User: The target is a carboxypeptidase regulatory-like domain-containing protein from Chitinibacteraceae.

Target sequence: MKLLQTTVLKAAALACLLVAPAYAADRMGAADFISGGVGDEELAQIRSQRGDYNVHVLLTEKSGAYLSGVHVVVSDRNGQVVIDTETRGPYFYARLPAGQYTLVASSDGHTQTRKLNVGHGKGSDMHLAL

Starting minibinder: GSKVLNGKVTAKLDGKDPKVESKDGASFKVTRDKDVVKIEASNGAIVDIVIPKDDDKPPAFVKRKKKAKLEPTDVKKEDGTVTVKLQLRIN

Structure prediction before any mutation:
Amino acid sequence: MKLLQTTVLKAAALACLLVAPAYAADRMGAADFISGGVGDEELAQIRSQRGDYNVHVLLTEKSGAYLSGVHVVVSDRNGQVVIDTETRGPYFYARLPAGQYTLVASSDGHTQTRKLNVGHGKGSDMHLAL
Amino acid sequence: GSKVLNGKVTAKLDGKDPKVESKDGASFKVTRDKDVVKIEASNGAIVDIVIPKDDDKPPAFVKRKKKAKLEPTDVKKEDGTVTVKLQLRIN
Repeated sequence: MKLLQTTVLKAAALACLLVAPAYAADRMGAADFISGGVGDEELAQIRSQRGDYNVHVLLTEKSGAYLSGVHVVVSDRNGQVVIDTETRGPYFYARLPAGQYTLVASSDGHTQTRKLNVGHGKGSDMHLAL
Repeated sequence: GSKVLNGKVTAKLDGKDPKVESKDGASFKVTRDKDVVKIEASNGAIVDIVIPKDDDKPPAFVKRKKKAKLEPTDVKKEDGTVTVKLQLRIN
């Protein structure tokens, strides 16, 4: 589940307008993600969508075992959070506008941080061992 | 550790009814949906076992983050049956 969905529910964003800026709209309008890959059906589904995303992450322990329930936070170059989620399987794919980002993945007290340069026509593929 | 609890899960490659045996008073919930066997310990630790239909491929494990660790060990595949021993470590 994304923070509120891939498309912000306008009613929820409007409820935040009482004292909050439109930060929810910026986050939801700029980034999208998917996570999964537990079992053949989920794996086929996420692989079929791979081309829709420009960041592709595989999450494991250092032993090589696959991980789910990993907290992934992606921030833009200004430090604004554009993705904040808990993964549903070992694969995490994101679609980010071109730019520079910092990805932080954490699980069970272990953390990995990666700088991302998302560019035209090239994806970022990585394997993070936690 | 002094708080290691043991279990064993047996699942047929295409079966729907995985069995769990608990040795040291451990409590495990075991369910299966298609090729995924989910094992949840009473303290919330979760491991998913992905059982491939291809008999030449080993089962895969997906661990969910939790403070306690549920470790699959001693994996065996024999005559269409997968057996996984489990250790639950409690901190």

Advisor: All structures and binding outcomes here are computed predictions, not measurements.

User: What happens when the binder changes K to E at position 23, K to Y at 63 and K to R at 67?

Advisor: Predicted affinity increases, and this variant becomes the parent. Strand residue 63 gives up its salt bridge to target E61 but keeps its backbone hydrogen bonds to target Y66 and S68. Loop residue 67, formerly grazing target D108, takes over the bridge, while 23 stays off the interface. No single mutation can be credited.

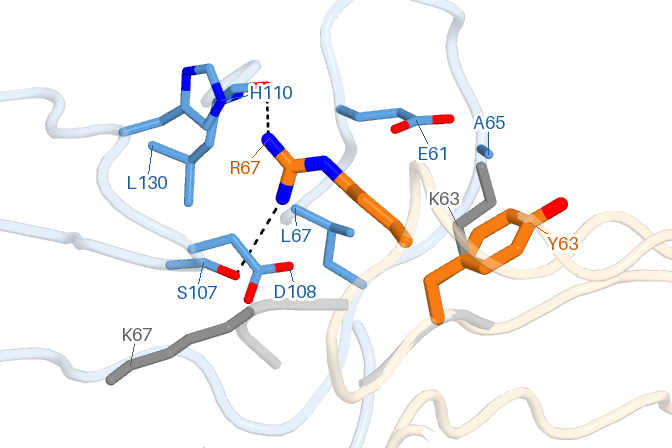
K63Y and K67R near target E61, A65 and D108, with old side chains gray, new ones orange and target residues blue. Throughout, dashed lines are the polar contacts of just the one model drawn; the text counts only contacts that most of the models share.

User: R to W at position 67?

Advisor: This is predicted to be severely damaging. Binder R67 lies against target E61 and pairs with its charge, whereas neutral tryptophan finds no lasting contact. Binder K69 bridges to E61 instead, apparently without compensating.

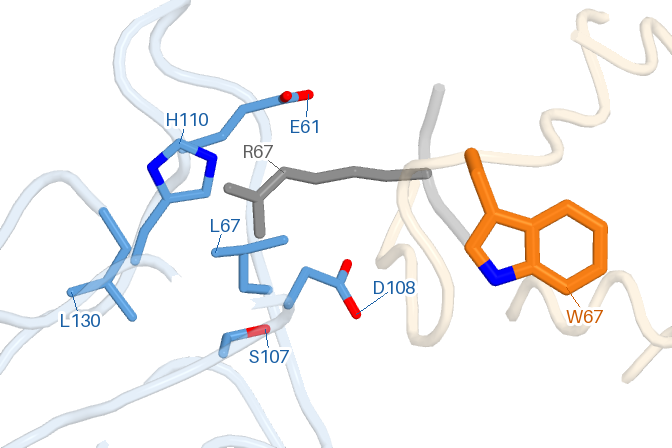
R67W beside target E61, L67 and D108.

User: V to I at position 4, P to V at 18 and K to R at 34?

Advisor: Together they are predicted to be tolerated, without gain, so the parent stays. Binder positions 4 and 18 lie off the interface, and arginine preserves loop residue 34's salt bridge to target E41.

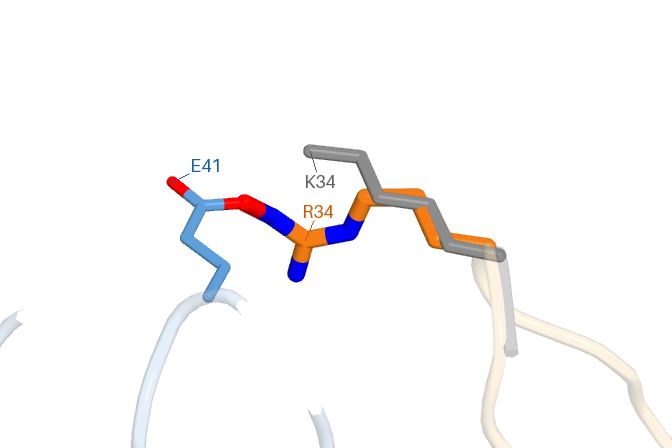
K34R beside target E41.

User: P to V at position 18 with R to E at 64?

Advisor: Predicted affinity decreases. Binder strand residue R64 rests on target S68, while glutamate only brushes S68 and G69. Position 18 remains out of contact, making 64 the likelier cause.

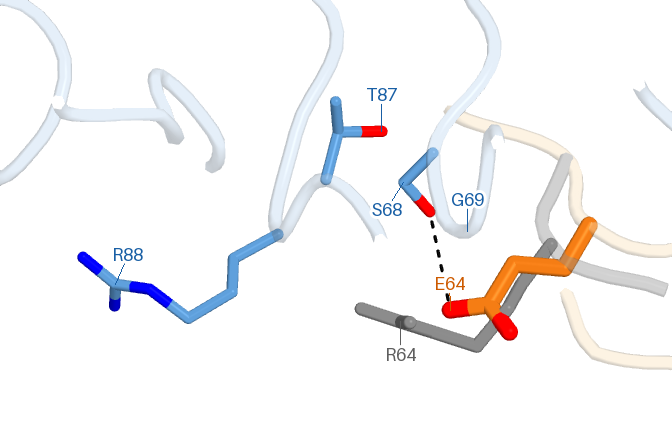
R64E near target S68, G69 and R88.

User: V to N at position 36?

Advisor: The mutation is computed to be highly unfavorable, leaving no reliable binding pose. The parent's V36 sits on a strand against target V38, and a polar amide probably suits that hydrophobic spot poorly.

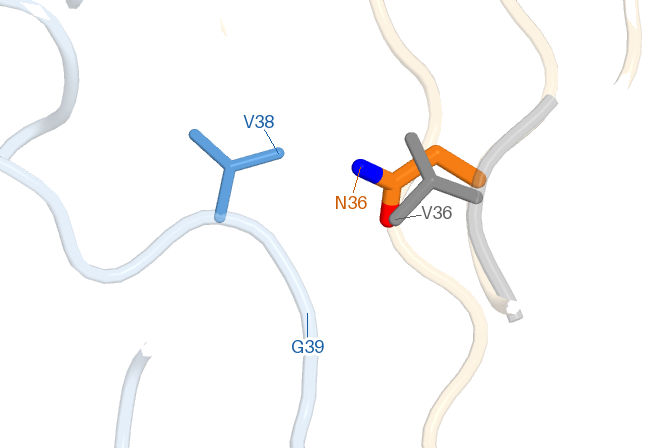
V36N near target V38 and G39.

User: K to R at position 53, R to P at 64 and R to V at 67?

Advisor: Predicted affinity falls sharply, and the binder cannot be placed with confidence. Its loop residue K53 only skims target D40, but the replaced arginines contact target S68 and E61. Proline may also distort the strand, though these effects cannot be separated.

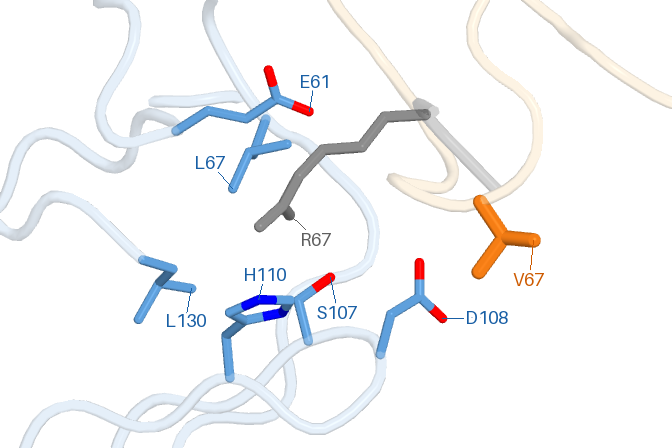
R67V near target E61, L67 and D108.

User: P to V at position 18 alone?

Advisor: Predicted affinity is essentially unchanged, and the parent is kept. Neither side chain engages the target from this loop, which further implicates position 64 in the earlier pair.

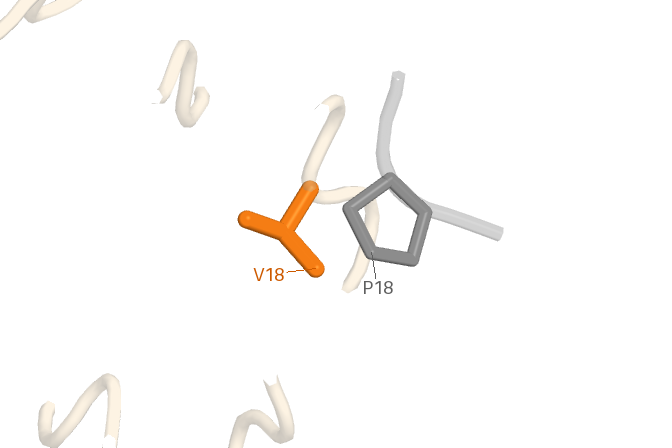
P18V, with no target residue close enough to show.

User: F to V at position 61 with R to K at 67?

Advisor: The pair is computed to be unfavorable. Binder strand residue 61 goes from grazing target Y66 to a backbone hydrogen bond with it. Binder K67 touches target E61, L67 and D108 but lacks arginine's salt bridge, and binder V62 loses target L67 and S68. Either mutation could be responsible.

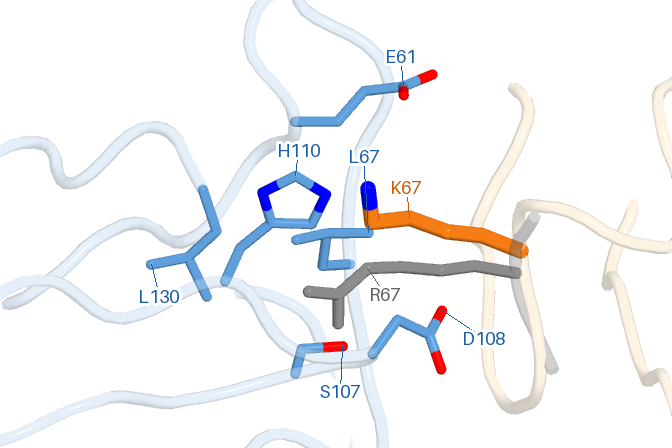
R67K near target E61 and D108, with the old binder overlaid on the new pose.

User: D to N at position 35, V to N at 50 and R to K at 67?

Advisor: These are predicted to be very damaging, with no dependable pose. In the parent, loop residue D35 hydrogen-bonds to target D40's backbone, strand residue V50 covers target V38 and G39, and R67 bridges to target E61. Removing the like charge near D40 might help, but perhaps cannot offset a polar residue against V38.

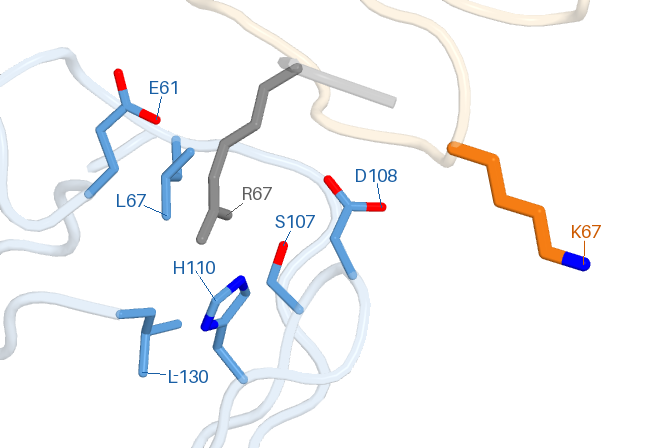
R67K near target E61 and D108, with the variant overlaid on the parent's pose.

User: R to E at position 64 alone?

Advisor: Predicted affinity drops steeply. Binder residue 64 again barely reaches target S68 and G69, and the pose shifts, taking binder R67 off target E61 and binder V50 off target V38. A shorter, acidic side chain seems to unsettle the wider interface.

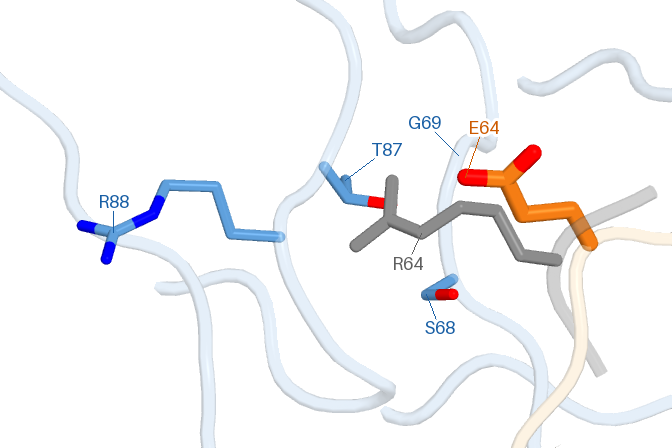
R64E beside target S68, G69 and T87.

User: K to N at position 34, F to W at 61 and Y to M at 63?

Advisor: The combination is computed to be strongly unfavorable. Binder N34 forfeits the salt bridge to target E41, and binder W61 only skims target A65 and Y66. Binder M63 keeps its backbone bonds but trades target A65 for L67. The lost bridge is one plausible cause.

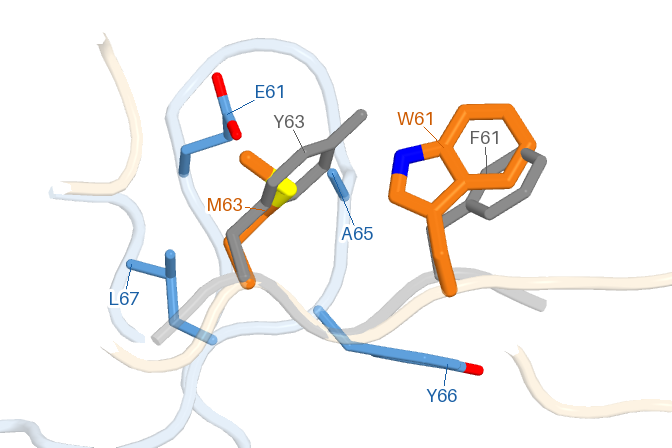
Y63M and F61W near target A65, Y66 and L67.

User: Y to Q at position 63?

Advisor: This is predicted to be damaging. The backbone bonds to target Y66 and S68 survive, but contact with target A65 disappears, and binder R67 no longer rests on target E61. The aromatic ring seems to provide packing that glutamine cannot.

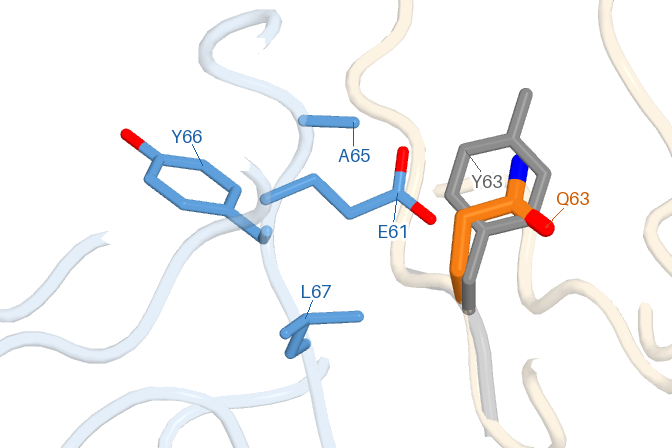
Y63Q near target E61, A65 and Y66.

User: F to P at position 61?

Advisor: The mutation is predicted to be advantageous and is carried forward in the new parent. Both side chains merely graze target Y66, so the benefit looks indirect, perhaps through backbone shape. Binder Y63 gains target E61 and L67, and binder R64 hydrogen-bonds to target S68, although binder V50 and V62 lose some packing.

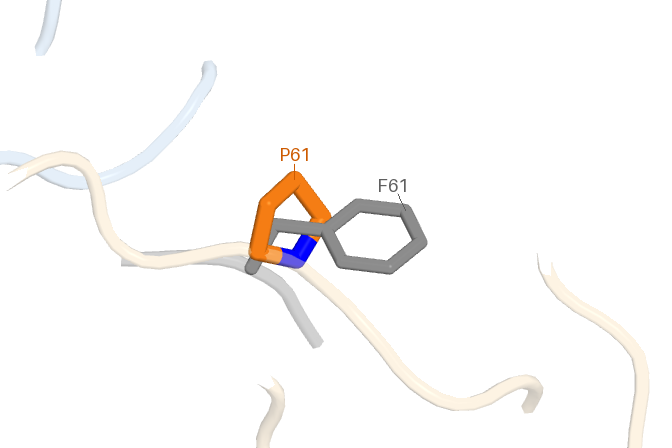
F61P, with no target residue near enough to draw.

User: K to R at position 34 with K to V at 77?

Advisor: Predicted affinity decreases greatly. Binder residue 34 keeps its bridge to target E41, and strand residue 77 has no steady target contact before or after. The contacts do not explain the loss.

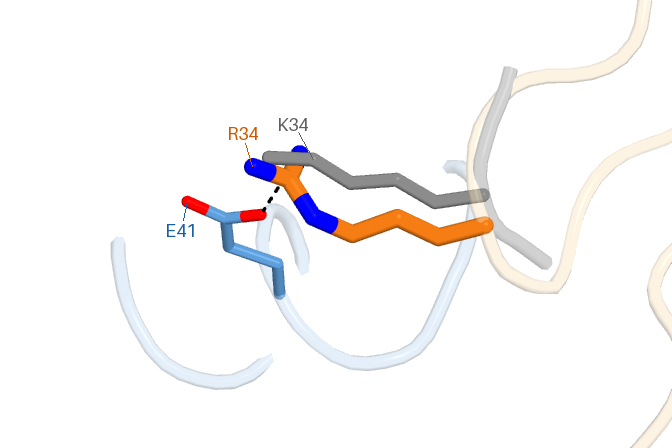
K34R next to target E41.

User: K to R at position 34 with R to E at 64?

Advisor: This pair is computed to be highly unfavorable, yielding no trustworthy pose. The parent's K34 bridges to target E41, and its R64 hydrogen-bonds to target S68 and the backbone of R88. Glutamate cannot donate such bonds and, given its earlier effect alone, is the likelier cause.

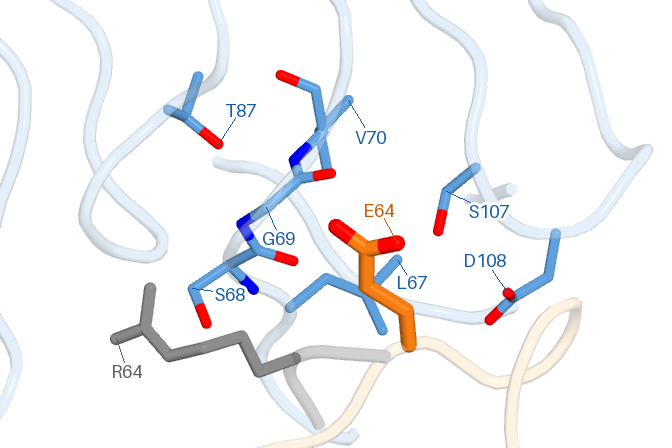
R64E near target S68, G69 and T87, with the variant overlaid on the parent's pose.

User: K to R at position 34 with P to L at 72?

Advisor: Predicted affinity rises, and both mutations are kept. Binder R34 adds packing against target E41 to the salt bridge, and binder V62 regains target S68. Strand residue 72 stays off the interface. Since R34 also appears in neutral and unfavorable variants, it cannot take the credit alone.

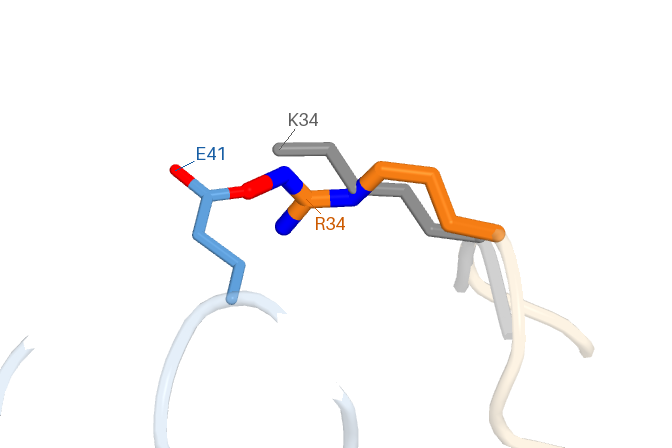
K34R alongside target E41.

User: Which design is best overall, and what does this target want?

Advisor: That last variant is best, with a confidently modelled interface and far higher predicted affinity than the start.

Final sequence: GSKVLNGKVTAKLDGKDPKVESEDGASFKVTRDRDVVKIEASNGAIVDIVIPKDDDKPPAPVYRKKRAKLELTDVKKEDGTVTVKLQLRIN

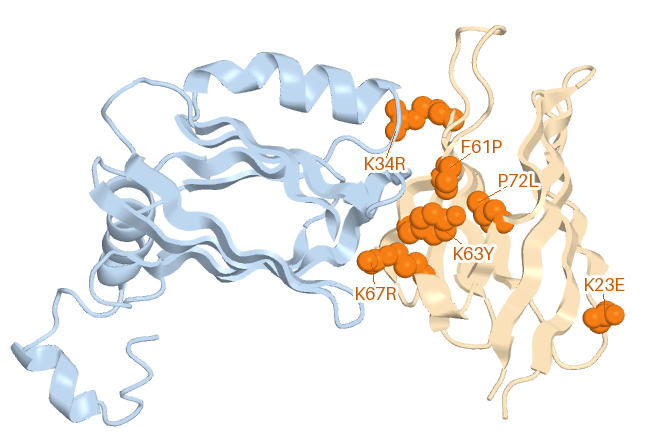
The final complex, with the target pale blue, the binder pale orange and changed side chains as orange spheres.

The predictions favor a binder strand whose residue 63 pairs through its backbone with target Y66 and S68, with tyrosine there covering target A65 and E61. Around it, they favor proline at 61 and arginine at 64, hydrogen-bonding to target S68 and the R88 backbone.

Binder valines 36, 50 and 62 supply hydrophobic contact with target V38, while binder D35 bonds to target D40's backbone. Positive side chains suit the flanking acids: arginine or lysine at 34 for target E41, and arginine at 67, which in the final model bridges both target E61 and D108.

The predictions argue against asparagine at 36, glutamine at 63, glutamate at 64 and tryptophan at 67. Less certainly, since those mutations come in combinations, they also discourage a polar residue at 50, a neutral one at 34 and lysine at 67.